# Reading antibody mutations against the E9imm peptide

The target was the E9imm peptide from Streptomyces. Its binding site spanned helices and adjoining loops, with acidic side chains, a pair of tyrosines and several prolines.

Target sequence: MLDKSREELVRIVQQLIDARLPEEEEDRLMEELKASVLHPRVSDLIYYSNPPLTAEEVVNQALAYRPIGL

Starting antibody Fv: VH: EVQLVQSGAEVKKPGASVKVSCKASGYTFTSSQIHWVRQAPGQGLEWIGGIHPGNGRPKYRQKFQGRVTMTADTSTSTVYMELSSLRSEDTAVYYCARQIFYYSEDGASGYFDVWGQGTLVTVSS VL: DVQVTQSPSSLSASVGDRVTITCRSSQSLLDSDGDTYLSWYLHKPGKAPQLLIYEVSTRASGVPDRFSGSGSGTDFTLTISSLQPEDFATYYCMQLPRRRGTFGQGTKVEIK

The predicted pose of the binder on its target:
Amino acid sequence: MLDKSREELVRIVQQLIDARLPEEEEDRLMEELKASVLHPRVSDLIYYSNPPLTAEEVVNQALAYRPIGL
Amino acid sequence: EVQLVQSGAEVKKPGASVKVSCKASGYTFTSSQIHWVRQAPGQGLEWIGGIHPGNGRPKYRQKFQGRVTMTADTSTSTVYMELSSLRSEDTAVYYCARQIFYYSEDGASGYFDVWGQGTLVTVSS
Amino acid sequence: DVQVTQSPSSLSASVGDRVTITCRSSQSLLDSDGDTYLSWYLHKPGKAPQLLIYEVSTRASGVPDRFSGSGSGTDFTLTISSLQPEDFATYYCMQLPRRRGTFGQGTKVEIK
Repeated sequence: MLDKSREELVRIVQQLIDARLPEEEEDRLMEELKASVLHPRVSDLIYYSNPPLTAEEVVNQALAYRPIGL
Repeated sequence: EVQLVQSGAEVKKPGASVKVSCKASGYTFTSSQIHWVRQAPGQGLEWIGGIHPGNGRPKYRQKFQGRVTMTADTSTSTVYMELSSLRSEDTAVYYCARQIFYYSEDGASGYFDVWGQGTLVTVSS
Repeated sequence: DVQVTQSPSSLSASVGDRVTITCRSSQSLLDSDGDTYLSWYLHKPGKAPQLLIYEVSTRASGVPDRFSGSGSGTDFTLTISSLQPEDFATYYCMQLPRRRGTFGQGTKVEIK
């Protein structure tokens, strides 16, 4: 799996936040993001955070996550 | 006590637009998403979309993309749903609903706990 | 996209019967967007939908003990242990993955 730069992850997350893509492309980007980070709930960070997070804040939290046993 | 109060019934002609309001009270307006669900006669519940008032960003079911606009006015604690290019099959009762979501120790929870009273929109020639 | 299918589409039952309604989603339990958002609603004509069960099995405030929910993965069940006259209604399951609400098609519970 190719590592994605932080900048690439921010762009992907921003597209998901903007919610302007066809559903199939949105699903593809979400799966690409999930494959690039260990955070088990990255979609919730994007869609359900309160207060809502910026794309940079989402990526910061997703990359800072350390699952138990790794 | 949490309440969602919707605007009154509307009668529209095909091709027109309708804008339904949903005024929230009894909680911090920007802390929860508001979603819209409709039921056409003889049909089941159909999700249309939702908006997070905290950032004003909506998300719509693909079927409605391009015809629906959802907005939030934090000064009046009111969300609006506008549906354009109306057709006879858009005749339905439209509900707003508050989506509860939170992280807990065991995970995340999401559901519609409080509903508006419904707004009948009739599209007829 | 998550698709949600209820079974049966309708049923006839008598007061006192045990009623079971199933809900199946197209996505597995391993998708974190799926399972924590499964909820059940009751809907009667002329009234707003009413939340019955959230998080698969948690009863909403004021919902009688005869209503219970269970399930995991893609298969979920609403059970009414002893049907009462006020329980004749249409029941919907709902999932909310990725902010996309998806209702089942509904199960109409009618008096026999």

Binder residues carry H: or L: for the heavy or light chain, and target residues have no prefix. Numbering is sequential along each chain. All structures and effects on binding were judgments of a structure prediction model, not measurements. Each design was built from and compared with the reference, the best design up to that point.

## Design 1: H:G54→Y

H:G54, in CDR-H2, only grazed P52. For tyrosine here, the model expected binding to fall. The variant could not be placed reliably, so its contacts offered no explanation.

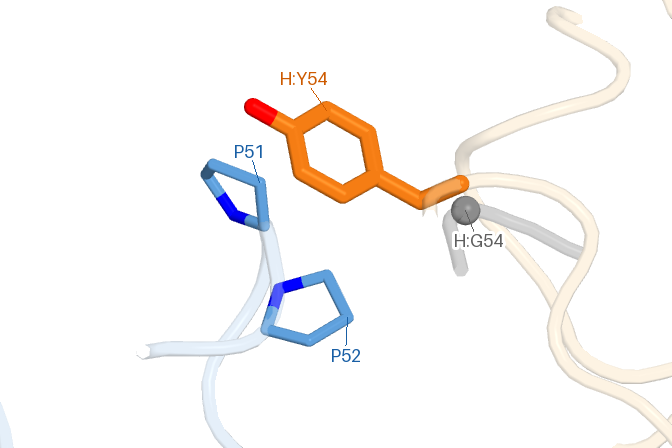
H:G54→Y near P51 and P52, with the old side chain gray, the new one orange and target residues blue. The close-ups each come from a single predicted structure, whose polar contacts are dashed; the discussion ignores those that don't recur across predictions.

## Design 2: L:Y37→N

L:Y37, in CDR-L1, hydrogen-bonded to D44. Relative to the reference, the asparagine variant was predicted to bind worse. Its pose was uncertain, but asparagine may have been too short to reach D44.

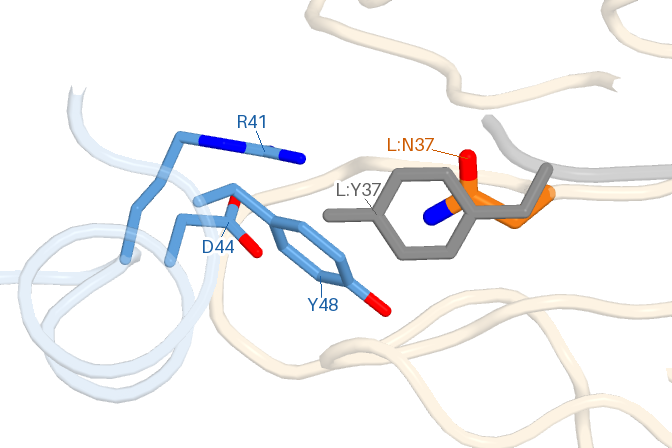
L:Y37→N laid onto the earlier design's pose, with R41, D44 and Y48.

## Design 3: L:L96→Y

L:L96, in CDR-L3, made a backbone hydrogen bond to Y48. With tyrosine in place, the binder was predicted to underperform the reference. No dependable structure emerged to show whether the larger side chain had disturbed that bond.

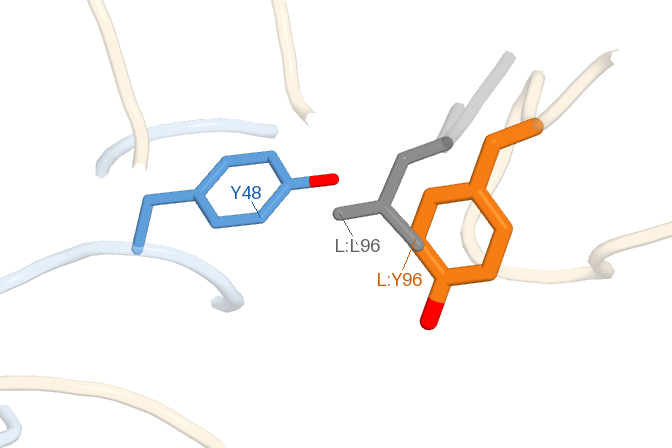
L:L96→Y beside Y48.

## Design 4: H:G54→L

Leucine replaced the glycine at the edge of P52. The model expected weaker binding. The complex was again too uncertain to interpret, and the starting design remained the reference.

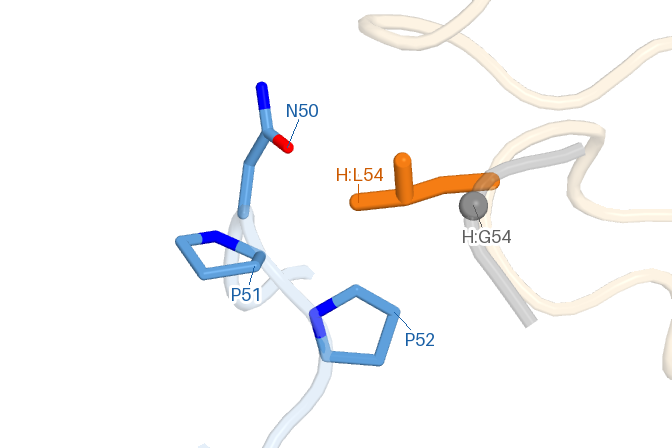
H:G54→L with N50, P51 and P52.

## Design 5: L:R99→M

L:R99, in CDR-L3, lay against Y47 and Y48 and made a backbone hydrogen bond to Y48. The methionine variant was predicted to bind far better and became the reference.

Methionine kept the backbone bond and the contact with Y47. In CDR-H3, H:Y103 gained contacts with target residues R41 and L45, and H:S104 formed a backbone hydrogen bond to R41. A flexible, uncharged side chain may have suited the tyrosine surface better than arginine, whose charge is costly to shield from water.

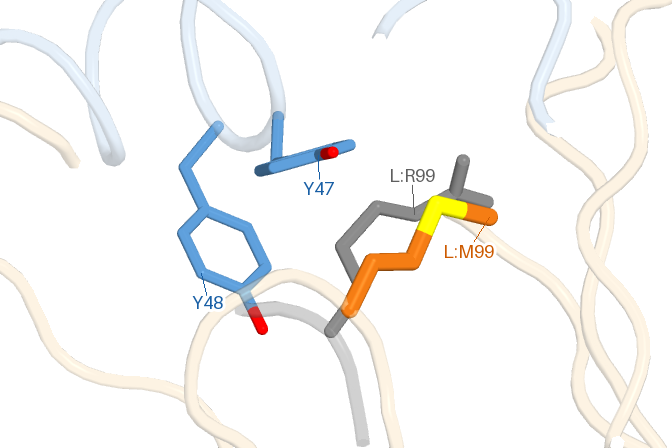
L:R99→M beside Y47 and Y48.

## Design 6: L:R98→F

L:R98, in CDR-L3, formed salt bridges with D27 and E31 and rested on M30 and Y47, close to the like charge of K34. With phenylalanine, the binder fell short of the reference in the prediction.

The ring touched M30, S43 and Y47, but the salt bridges disappeared, as did a backbone hydrogen bond from H:G107 to R41. Packing alone probably could not replace the polar contacts.

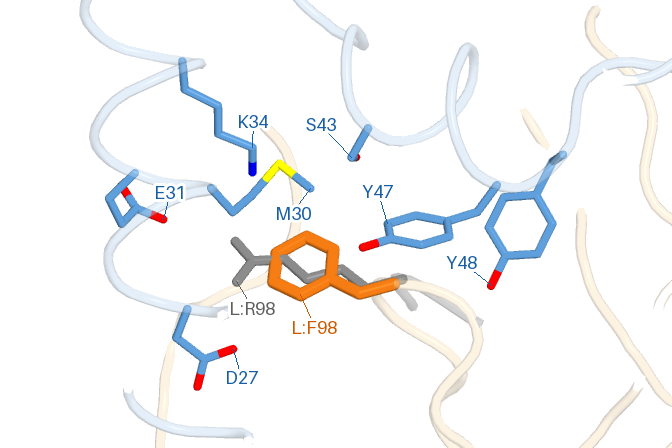
L:R98→F among D27, M30, E31, K34, S43 and Y47.

## Design 7: L:M99→W

L:M99 touched Y47 and bonded to Y48 through its backbone. For tryptophan, the model expected binding to drop, so methionine stayed.

Tryptophan kept the bond and contacted both tyrosines, while H:F101 traded contact with N50 for D44. The rigid ring may have fitted less comfortably, although the contacts showed no clear defect.

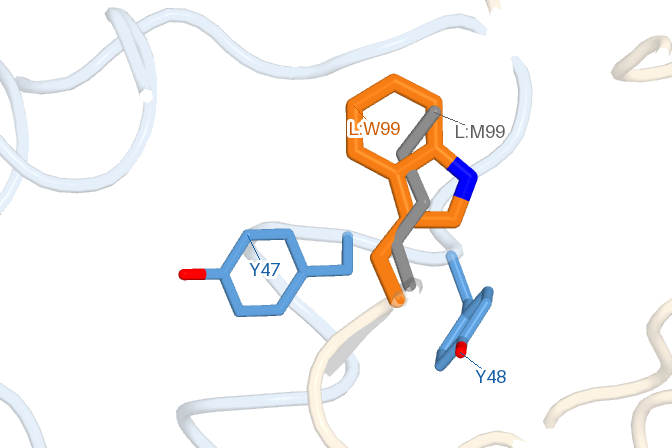
L:M99→W beside Y47 and Y48.

## Design 8: H:G110→A

H:G110, in CDR-H3, had no consistent contact with the target. Relative to the reference, the alanine variant was predicted to bind better, and the mutation was carried forward.

Alanine reached Y48. H:F101 shifted from N50 to D44, while H:Y103 lost contact with D44 and H:Q62 with P22. The added methyl group probably filled space beside Y48, and may also have steadied the loop, since alanine allows fewer backbone shapes than glycine.

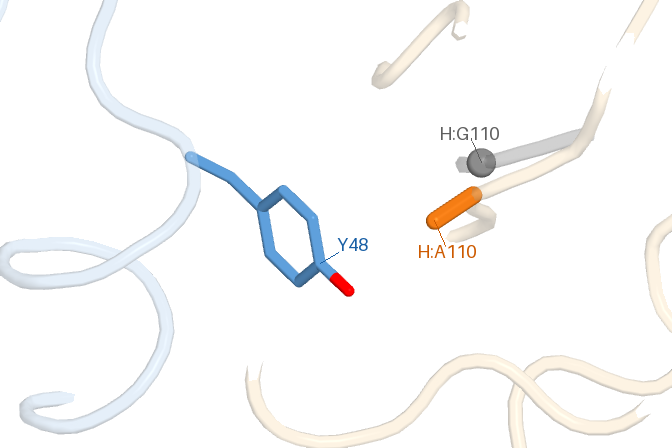
H:G110→A next to Y48.

## Design 9: L:R98→Y

L:R98 still paired with D27 and E31 and leaned on M30 and Y47. With tyrosine in place, the binder matched the reference computationally, and arginine was retained.

Tyrosine contacted M30, K34, S43 and Y47 and hydrogen-bonded to K34. Elsewhere, H:Q33 met Y48, H:Q62 met P22, and H:K59 hydrogen-bonded to Y47. Turning repulsion from K34 into a bond, which phenylalanine's side chain could not supply, may have offset the lost salt bridges.

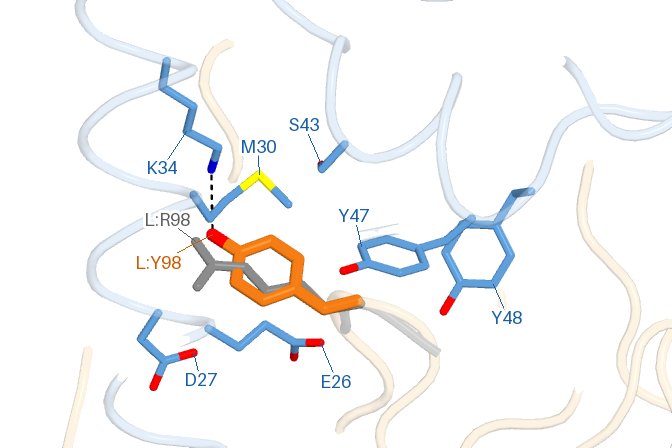
L:R98→Y among D27, M30, K34, S43 and Y47.

## Design 10: H:K59→L

H:K59, in CDR-H2, touched A19 and formed a salt bridge with E26. For leucine, the model expected binding to fall sharply.

Leucine kept the A19 contact but could not pair with E26, and L:R100 lost its salt bridge with D27. The lysine's charge probably helped anchor the binder on this acidic helix.

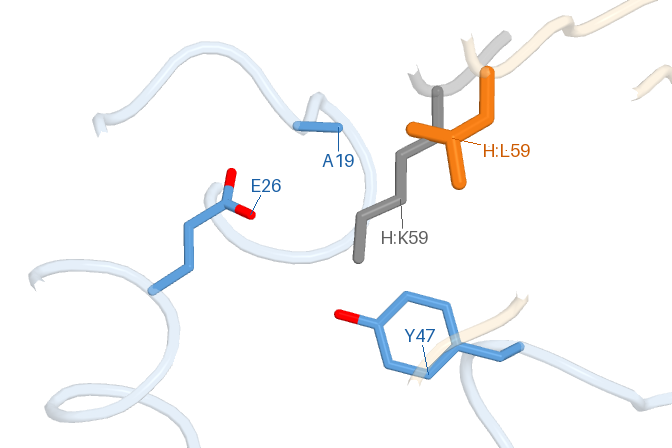
H:K59→L with A19, E26 and Y47.

## Design 11: H:G54→Y

H:G54 still only brushed P52, now in a reference carrying L:M99 and H:A110. Here the tyrosine variant was predicted to bind better, and it became the reference.

The ring lay against P51 and P52, and H:Q62 regained contact with P22. Aromatic faces pack well on proline rings, which may explain the gain. The same mutation had ranked worse in the starting design, suggesting that it helped only once the intervening mutations had settled the interface.

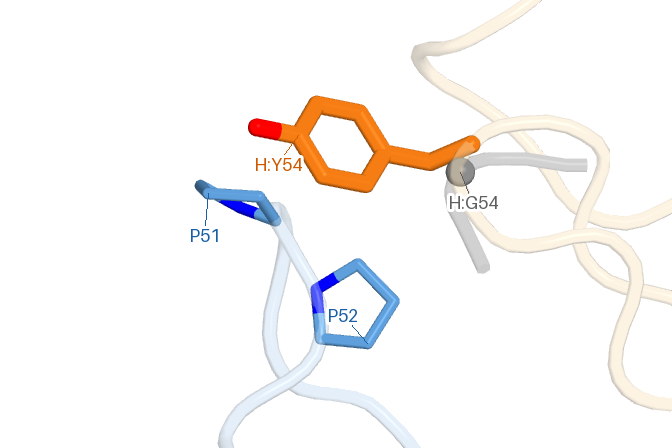
H:G54→Y beside P51 and P52.

## Design 12: L:Y37→K

L:Y37 hydrogen-bonded to D44 and by now also touched Y48. With lysine, the binder was modelled as level with the reference, so tyrosine stayed.

Lysine formed a salt bridge with D44 and kept the Y48 contact, but L:D35 lost its salt bridge with R41. These changes may have cancelled out. Lysine presumably had the reach that asparagine lacked, although the two were tested in different backgrounds.

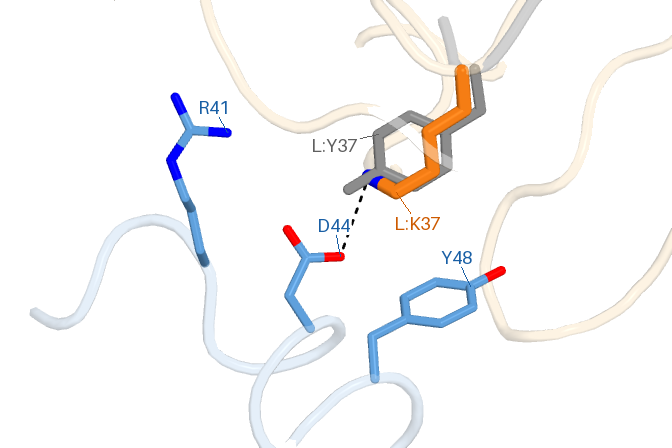
L:Y37→K with R41, D44 and Y48.

## Design 13: L:R98→Y

With H:Y54 present, L:R98 still bridged to D27 and E31. For tyrosine, the model expected binding to hold, and the reference was unchanged.

The ring again met M30, K34, S43 and Y47, with a hydrogen bond to K34, while L:D33 gained contact with P40. One polar arrangement apparently substituted for another.

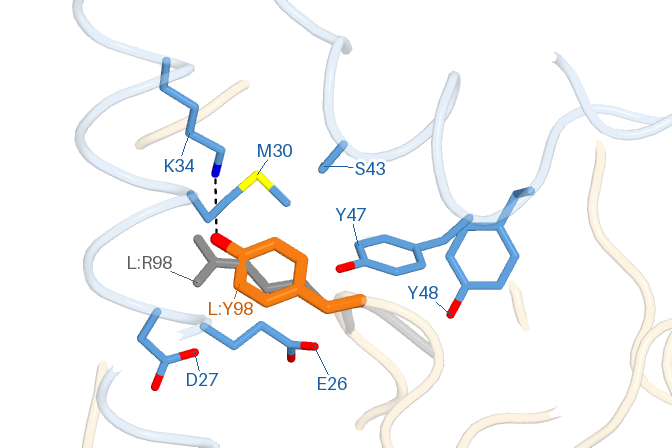
L:R98→Y with D27, M30, K34, S43 and Y47.

## Design 14: L:R98→K

Lysine replaced the arginine that engaged D27, E31, M30 and Y47. This variant was predicted to bind about as well as the reference and was not adopted.

It kept only the D27 salt bridge and the Y47 contact, suggesting that E31 and M30 were dispensable partners here.

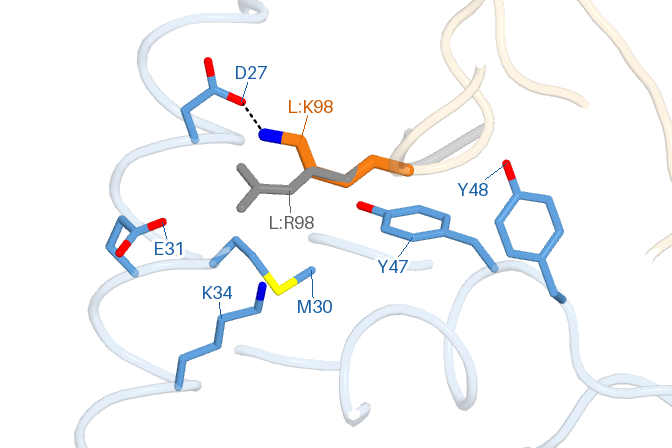
L:R98→K among D27, M30, E31, K34 and Y47.

## Design 15: L:D33→N

L:D33, in CDR-L1, had paired with K34 in the starting design but now only skimmed P40 and R41. With asparagine, predicted binding matched the reference, and aspartate stayed.

Asparagine rested against R41, while L:Y37 lost contact with Y48. The negative charge seemed to matter little in this pose.

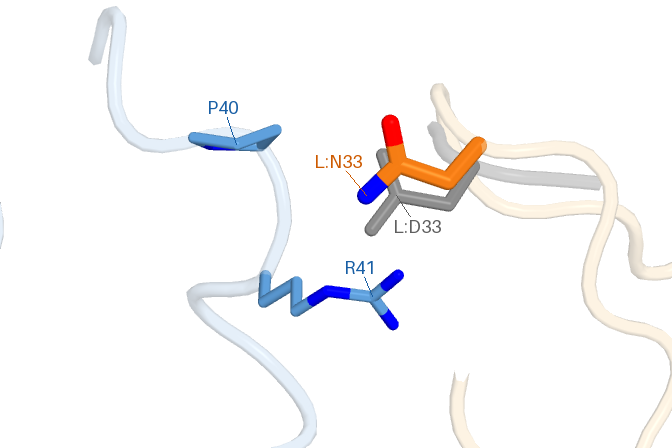
L:D33→N near P40 and R41.

## Design 16: H:Y54→F

H:Y54 lay against P51 and P52. For phenylalanine, the model expected little change in binding, and tyrosine was kept.

Both proline contacts persisted, so the ring probably mattered more than its hydroxyl group.

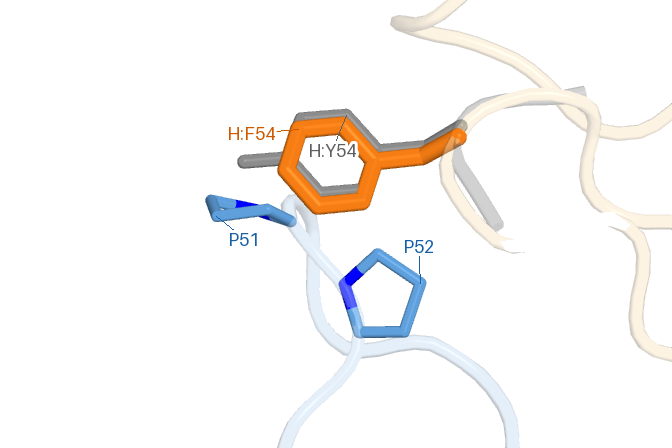
H:Y54→F beside P51 and P52.

## Design 17: H:K59→F

H:K59 now touched both A19 and Y47 while pairing with E26. Relative to the reference, the phenylalanine variant was predicted to bind far worse.

The ring made only glancing contact with A19. As with leucine, losing the E26 salt bridge was the likely cause.

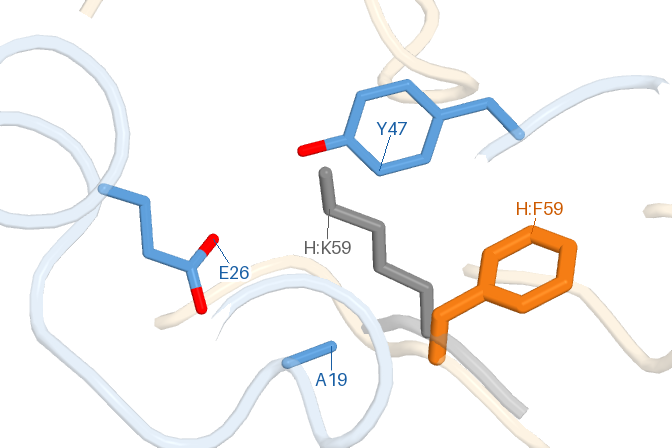
H:K59→F with A19, E26 and Y47.

## Design 18: H:F101→R

H:F101, in CDR-H3, sat against D44 and Y48. With arginine in place, the binder was expected to underperform the reference.

Arginine kept both contacts and added a salt bridge with D44, but R41 lost its contact with H:Y103 and its salt bridge with L:D35. The new positive charge may have pushed R41 away, costing more than it gained.

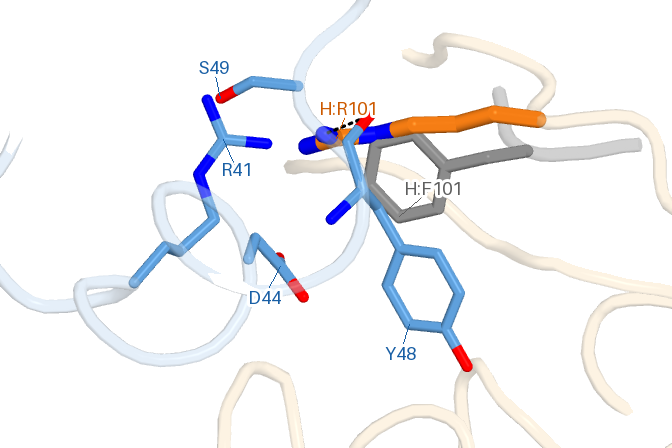
H:F101→R with R41, D44, Y48 and S49.

## The final design

Design 11 was the overall best, carrying L:R99→M, H:G110→A and H:G54→Y. It was predicted to bind far better than the starting design, and its interface was modelled with confidence.

Final sequence: VH: EVQLVQSGAEVKKPGASVKVSCKASGYTFTSSQIHWVRQAPGQGLEWIGGIHPYNGRPKYRQKFQGRVTMTADTSTSTVYMELSSLRSEDTAVYYCARQIFYYSEDGASAYFDVWGQGTLVTVSS VL: DVQVTQSPSSLSASVGDRVTITCRSSQSLLDSDGDTYLSWYLHKPGKAPQLLIYEVSTRASGVPDRFSGSGSGTDFTLTISSLQPEDFATYYCMQLPRMRGTFGQGTKVEIK

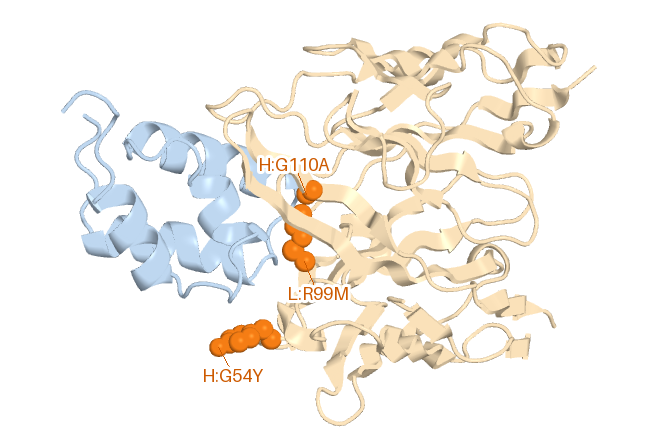
The final complex, with the target pale blue, the binder pale orange and side chains that differ from the start as orange spheres.

## What this target wanted from a binder

The predictions favored close, uncharged packing around Y47 and Y48. Methionine at L:99 ranked above arginine and tryptophan, alanine at H:110 above glycine, and phenylalanine at H:101 above arginine. Once L:M99 and H:A110 were present, the predictions also favored an aromatic ring at H:54, either tyrosine or phenylalanine, against P51 and P52.

Around that core, they favored polar partners, above all lysine at H:59 opposite E26. L:98 accepted arginine, lysine or tyrosine, each combining contact on Y47 with a salt bridge or hydrogen bond. L:37 accepted tyrosine or lysine, both long enough to bond with D44.

The choices to avoid, by these predictions, were hydrophobic replacements at H:59, a ring without a polar group at L:98, a short side chain at L:37, tryptophan at L:99, a positive charge at H:101 near R41 and, at least in the starting background, tyrosine at L:96.